A nanobody against an EthD domain-containing protein

Our target was an EthD domain-containing protein from the fungus Talaromyces marneffei, or possibly one domain of it.

Target sequence: MAKGILYILVSPGQEVSTEQVHTWFTTTKSSIPGLLATSTYSAIDDQKPEHLAVERVFRTLALQPGPDLPAQDYNDWYEQEHIPLLSEVPGWLKSTRWVLKQATSSKHSNELGGKGLSNFLSVHEWESMASFKTEEFKRATNTPWRDRIIPKLDKSLEERRNFGKGRRI

The site took in helices bearing Lys48, Phe132, Lys133, Phe137, Lys138, Thr141 and Arg146, strands bearing Arg59 and Arg160, and loop residues including Asn142 and Glu158. The binder was a nanobody, numbered here sequentially along its chain.

Starting sequence: EVQLVESGGGVVQPGGSLRLSCVASRITVEDIDMAWYRQTPGNQRDWLATIEESGKLDYADSVKGRFTVSRDNAKNTVYLQMNSLRPEDTALYYCRDELDEYWGQGTLVTVSS

This is the structural model for those sequences.
Amino acid sequence: MAKGILYILVSPGQEVSTEQVHTWFTTTKSSIPGLLATSTYSAIDDQKPEHLAVERVFRTLALQPGPDLPAQDYNDWYEQEHIPLLSEVPGWLKSTRWVLKQATSSKHSNELGGKGLSNFLSVHEWESMASFKTEEFKRATNTPWRDRIIPKLDKSLEERRNFGKGRRI
Amino acid sequence: EVQLVESGGGVVQPGGSLRLSCVASRITVEDIDMAWYRQTPGNQRDWLATIEESGKLDYADSVKGRFTVSRDNAKNTVYLQMNSLRPEDTALYYCRDELDEYWGQGTLVTVSS
Repeated sequence: MAKGILYILVSPGQEVSTEQVHTWFTTTKSSIPGLLATSTYSAIDDQKPEHLAVERVFRTLALQPGPDLPAQDYNDWYEQEHIPLLSEVPGWLKSTRWVLKQATSSKHSNELGGKGLSNFLSVHEWESMASFKTEEFKRATNTPWRDRIIPKLDKSLEERRNFGKGRRI
Repeated sequence: EVQLVESGGGVVQPGGSLRLSCVASRITVEDIDMAWYRQTPGNQRDWLATIEESGKLDYADSVKGRFTVSRDNAKNTVYLQMNSLRPEDTALYYCRDELDEYWGQGTLVTVSS
């Protein structure tokens, strides 16, 4: 059986504390057979940079090729150009790609809005937000091949998140 | 979803001035690096100027002293003031969210006598 990733996005309600979420995860991960490694990160998309020192950044992109973009063309771009260029960016640590196998949610179906899910997930790990200011990153995200790919994605299924691991006080 | 809308392009004579605007939605321009690029037919987009979240400004040598990037945080808008325009400044001008790599649709600037 092939190795995979379990990507868990937690959006706690108003009555659930951060401590309760951490306790749940700590308890639950010990019960998962075949678990090789875990990492926990907090979303930073809505936080101002000056309020949080961020030492590790995970960027996740759930992307869906639209009807005018064959999945093979999207995969070829990502594997032959995009990741190789990102790997040359100062501060790049790791990039992995995943294909959706199964998804479940505790939310009601109307909370999902009837929205489908993207088939492809890319996970990029960076030393800090400083990588995104580099000339290498600007070049990796400004290529003719990328310009042919990105406009053909299904924007209604796009999910993009930045997660950080803050410095402990 | 993030949207960036450029405006202010047009036709101007050499030596003239234009001010481009980029109105953002679903992001806060104060919190991220925003940039201007331009593109001529058959070429990649060239970086022109950046305003960092901190307020730090940076310019490409080709436009330094002639172009000024600024922002109005209350209007969630970034500006590019272009002075002393030259025929080689004729291009499609884009603003960009440098963090999440979103582009606007561009606004055309034509410098012609």

Every structure and binding outcome here was computed, and nothing was measured. The starting nanobody, which could not be placed reliably on the target, served as the first working design.

Candidate 1. With Asp31Trp in CDR1, the nanobody was predicted to bind less strongly. A small acid had become a large aromatic, but neither version had a dependable pose, so contacts could not explain the loss. Asp31 stayed.

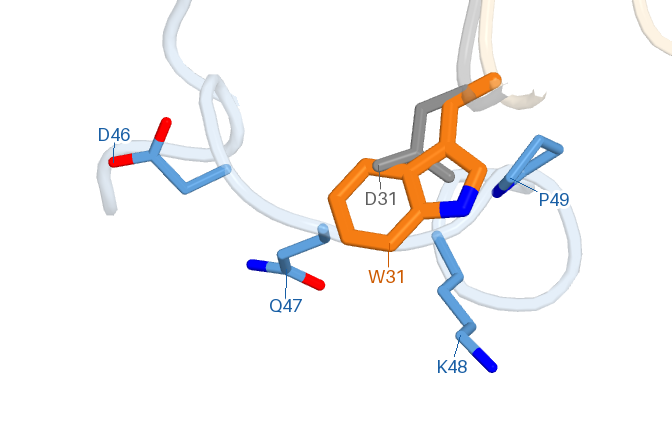
Asp31Trp near target Asp46, Gln47 and Lys48, with the old side chain gray, the new one orange and target residues blue. Throughout, dashed lines are the polar contacts of just the one model drawn; the text follows the consensus of the predictions, so the two can differ.

Candidate 2. Carrying Glu53Tyr in CDR2, the nanobody was probably a weaker binder than the working design, by prediction. Trading this acid for a neutral ring left the placement just as uncertain, with no contacts to interpret. Glu53 stayed.

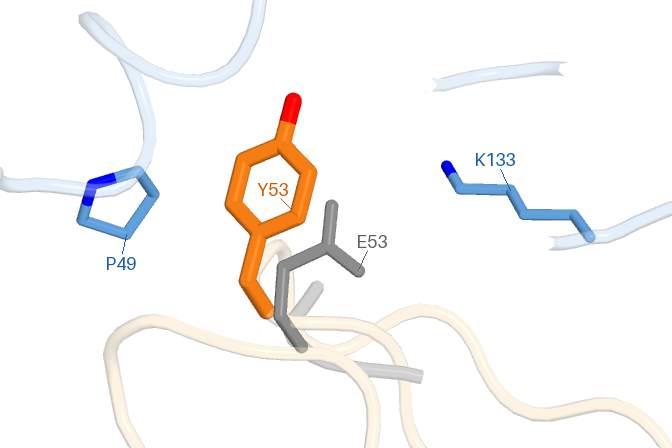
Glu53Tyr near target Pro49 and Lys133.

Candidate 3. Next came Tyr102Arg in CDR3, and the predicted call was enhanced binding. A credible complex now appeared, in which Arg102 formed a salt bridge with the target's Glu158. That pairing may have anchored the loop despite the like charge of target Arg160 nearby. This became the working design.

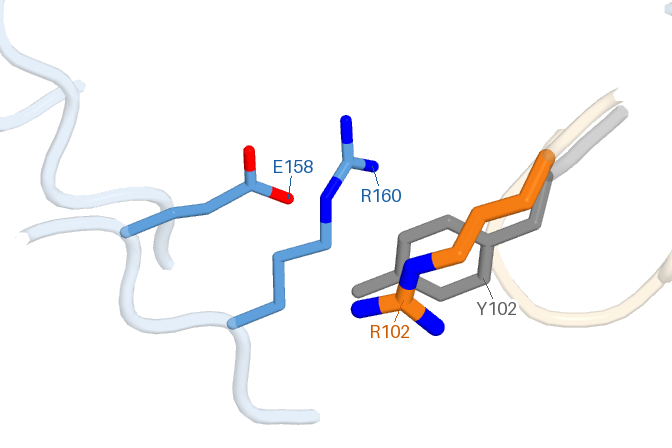
Tyr102Arg near target Glu158 and Arg160.

Candidate 4. For Arg96Ser in CDR3, the computed binding verdict was much worse. Arg96 had hydrogen-bonded to both the side chain and backbone of target Thr141, while lying near the positive Arg146. With serine, the pose became unreliable, perhaps because so short a residue could not reach Thr141. Arg96 was retained.

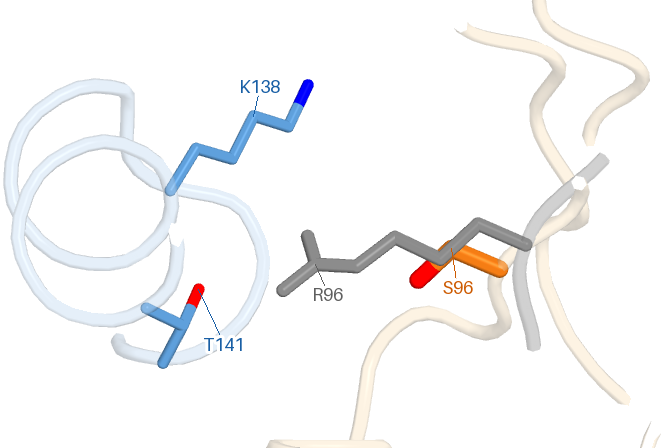
Arg96Ser near target Lys138 and Thr141.

Candidate 5. It seemed that Arg102Lys left predicted affinity far lower. Lysine preserved the positive charge, yet the defined pose, with its salt bridge to target Glu158, was gone. Arginine's longer reach and flat guanidinium group, which can donate several hydrogen bonds, may have mattered beyond charge alone. Arg102 stayed.

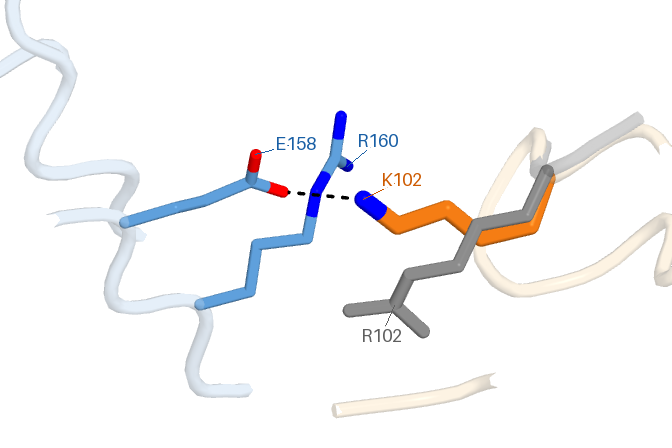
Arg102Lys near target Glu158 and Arg160.

Candidate 6. With Arg102Phe swapped in, the nanobody ended up a much weaker binder in the model. Phenylalanine offered no charge for target Glu158 and, like the original tyrosine, gave no trustworthy placement. Avoiding repulsion from Arg160 apparently did not compensate, and Arg102 stayed again.

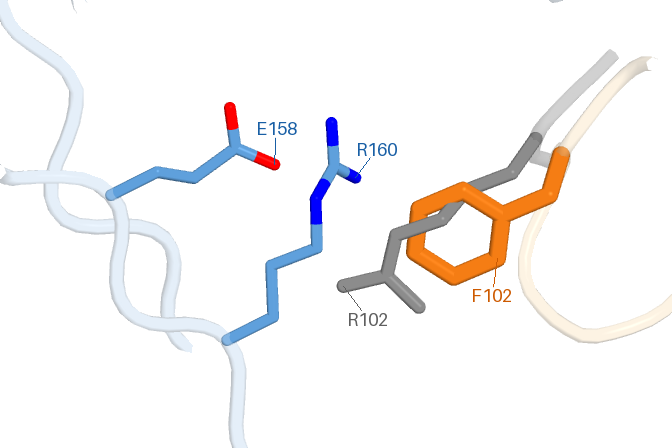
Arg102Phe near target Glu158 and Arg160.

Candidate 7. Edited with Asp31Asn, Arg96Met and Asp100Glu together, the nanobody was expected to bind far less strongly. Asp31 had only grazed target Asp46 and Gln47, Arg96 had held Thr141, and Asp100, in CDR3, had rested against Arg160 with a backbone hydrogen bond. No clear pose survived. Methionine's lack of arginine's hydrogen-bond donors was a plausible cause, but no single substitution could be blamed. None was kept.

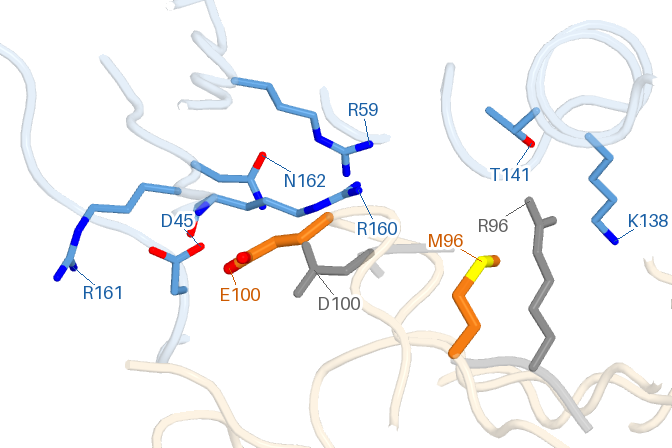
Asp100Glu and Arg96Met near target Arg59, Lys138, Thr141 and Arg160.

Candidate 8. Carrying Asp100Arg, the nanobody was modelled as a much weaker binder than the working design. Where aspartate had lain against target Arg160, arginine brought bulk and a like charge, and the placement became doubtful. Repulsion or crowding could have been responsible. Asp100 stayed.

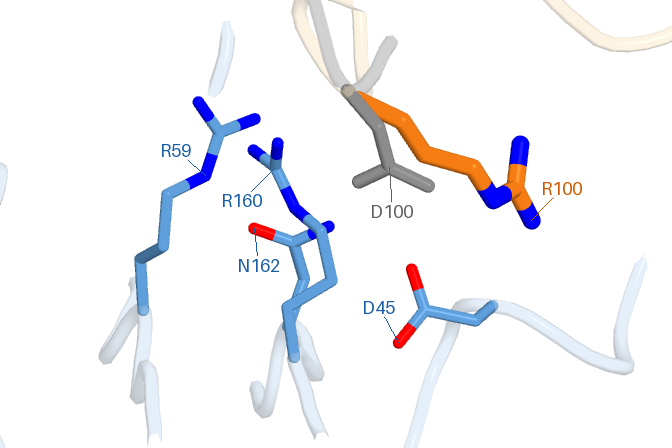
Asp100Arg near target Arg59 and Arg160.

Candidate 9. For Glu101Ile in CDR3, the prediction was enhanced binding. Glu101 had made salt bridges with target Arg59 and Arg160 while touching Phe137 and Thr141. Isoleucine gave up the bridges but settled against Phe137, Thr141 and Arg146, and the binder's Arg96 no longer lay close to Arg146. A nonpolar group may have suited this partly hydrophobic spot better than a charge. Ile101 joined the working design.

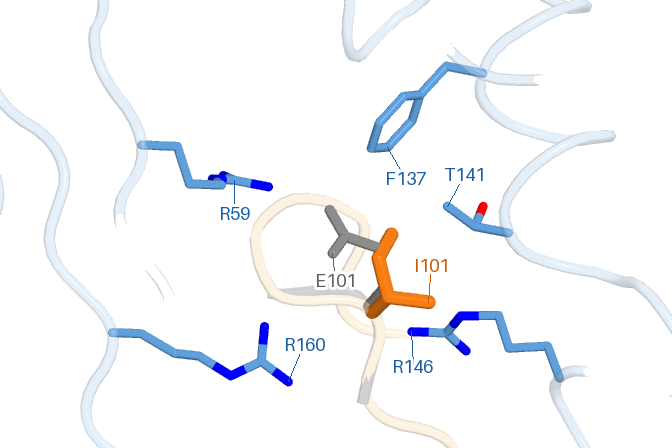
Glu101Ile near target Arg59, Phe137, Thr141, Arg146 and Arg160.

Candidate 10. The verdict on Glu98Ser in CDR3 was sharply worsened predicted binding. Glu98 had only brushed target Phe132, Phe137 and Lys138, yet with serine the nanobody could no longer be placed with confidence. Such light contacts did not explain so large a loss, although attraction to Lys138 may have contributed. Glu98 stayed.

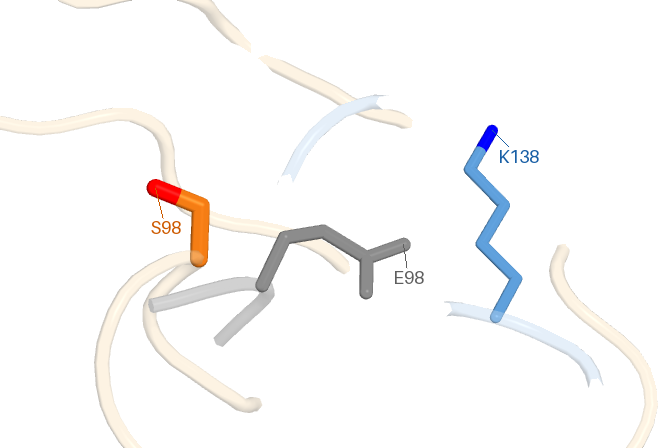
Glu98Ser near target Lys138.

Candidate 11. Glu98Asp appeared to leave computed affinity much lower. The shorter acid skimmed the same target residues, so charge alone was evidently not enough here. Elsewhere, Asp100 gained a salt bridge to target Arg59 and a backbone hydrogen bond to Arg160, but Arg102 lost its bridge to Glu158. That more distant loss may have been the cost, and the substitution was set aside.

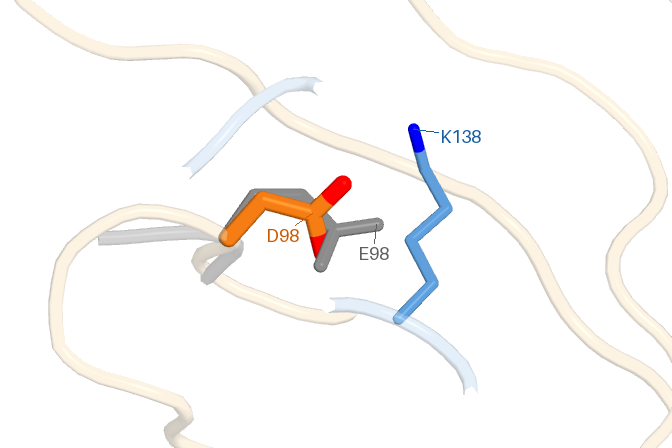
Glu98Asp near target Lys138.

Candidate 12. Swapping in Ile101Asn gave a weaker predicted binder. Asparagine still met target Phe137 and Thr141 but lost contact with Arg146, whose like charge again lay near the binder's Arg96. A polar amide was perhaps a poorer partner for the phenylalanine ring. Ile101 stayed.

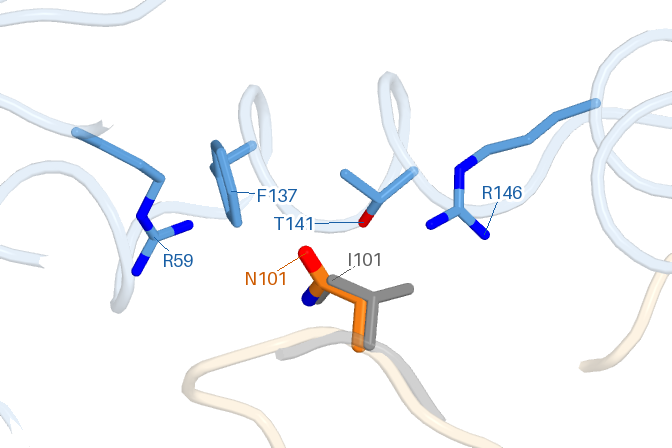
Ile101Asn near target Arg59, Phe137, Thr141 and Arg146.

Candidate 13. With Ile101Ala, the nanobody was expected to bind more strongly. Alanine lost the contact with target Phe137, kept Thr141, and made a backbone hydrogen bond to Arg146. The binder's Leu99 now leaned on target Phe132, and Asp100 formed a salt bridge with Arg59. Arg96 lay near Arg146 here too, so that repulsion did not seem decisive. A small nonpolar residue may have let the loop seat more snugly. Ala101 entered the working design.

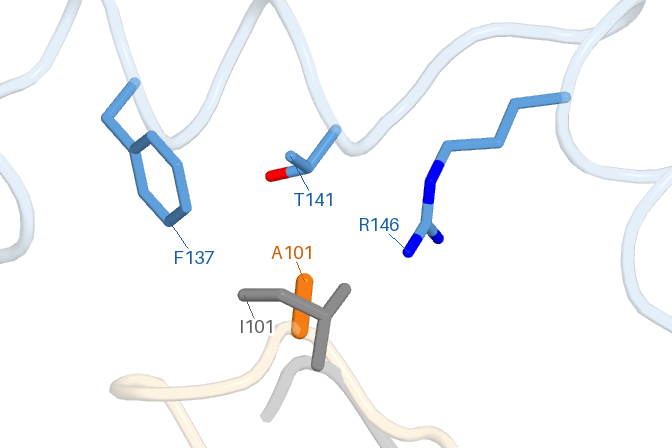
Ile101Ala near target Phe137, Thr141 and Arg146.

Candidate 14. Carrying Ile32Val in CDR1, the nanobody was predicted to be little different from the working design. Neither residue made lasting contact with the target, which fitted the outcome. Elsewhere, Arg96 came to rest against target Thr141, while Asp31 stopped pressing on Lys48. Ile32 was retained.

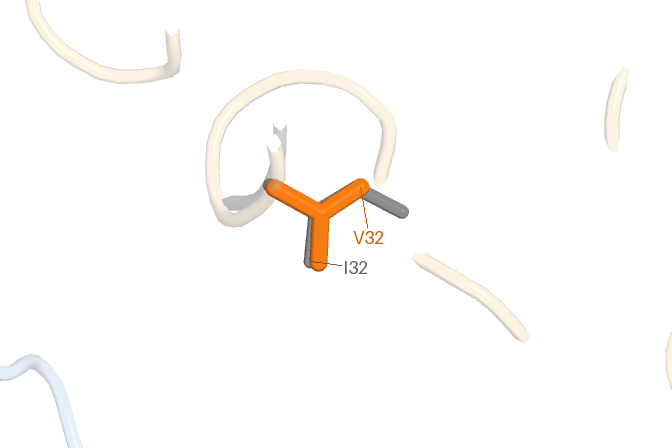
Ile32Val, with no target residue close enough to be drawn.

Candidate 15. Then came Ile32Val, Glu98Asp and Asp100Asn together, and the predicted call was essentially no effect on binding. Position 32 remained out of contact. Glu98 by now had a salt bridge to target Lys138, which Asp98 preserved while also lying against that lysine. Asn100 replaced the salt bridge to Arg59 with a hydrogen bond and kept the backbone bond to Arg160, and Ala101 reached Phe137. Aspartate at 98, costly earlier, was thus tolerated among different neighbors. The working design stood.

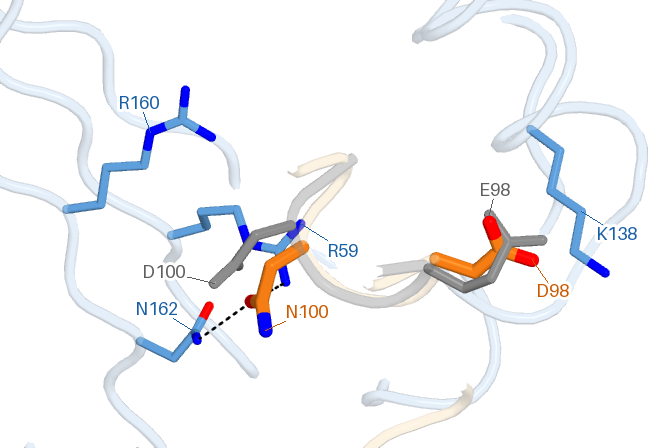
Asp100Asn and Glu98Asp near target Arg59, Lys138 and Arg160.

Candidate 16. For Glu98Asp, Leu99Ile and Asp100Asn, all in CDR3, the computed binding verdict was improved. Asp98, Asn100 and Ala101 made the same contacts as in the previous candidate. Ile99, like leucine, lay against target Phe132 and hydrogen-bonded through its backbone to Arg59, while Glu53 was no longer near the like charge of target Glu50. Isoleucine's branching may have steadied the loop, but Leu99Ile was never tried alone, and the previous candidate also differed at position 32. The credit went to the combination, which was carried forward.

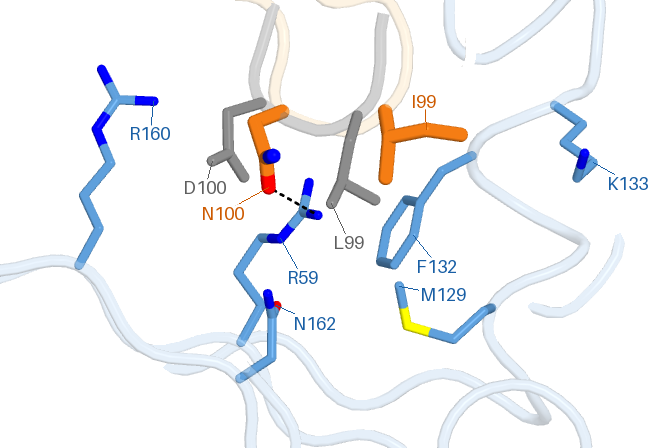
Leu99Ile and Asp100Asn near target Arg59, Phe132 and Arg160.

That candidate was the best overall, with a confidently modelled interface and far better predicted binding than the start. It carried Glu98Asp, Leu99Ile, Asp100Asn, Glu101Ala and Tyr102Arg.

Final sequence: EVQLVESGGGVVQPGGSLRLSCVASRITVEDIDMAWYRQTPGNQRDWLATIEESGKLDYADSVKGRFTVSRDNAKNTVYLQMNSLRPEDTALYYCRDDINARWGQGTLVTVSS

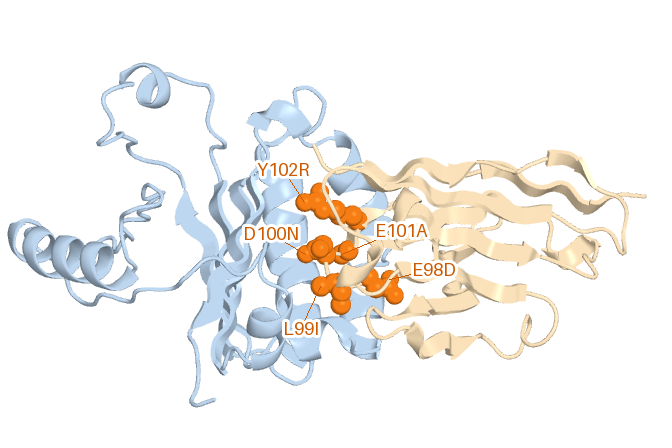
The whole final complex, with the target pale blue, the binder pale orange and side chains that differ from the start as orange spheres.

So what did this target want? The predictions favored an interface centered on CDR3, with arginine at 96 to hydrogen-bond to target Thr141 and arginine at 102 to pair with Glu158. Between them, they favored an acid at 98 facing Lys138, a branched hydrophobic residue at 99 against Phe132, asparagine or aspartate at 100 beside Arg59 and Arg160, and a small nonpolar residue at 101 by Phe137 and Thr141.

Around that loop, the final model paired binder acids with target lysines: Asp31 with Lys48, and Asp33, Glu52 and Glu53 with Lys133. Framework residues Gln44, Arg45 and Trp103 met target Asn142, and Arg45 also formed a salt bridge with Asp147, though those framework positions were never varied.

The predictions disfavored the aromatics tried at 31 and 53, serine at 96 or 98, arginine at 100, glutamate or asparagine at 101, and even lysine in place of Arg102. Aspartate at 98 was favored only alongside other changes in the loop, so it had to be judged together with its neighbors.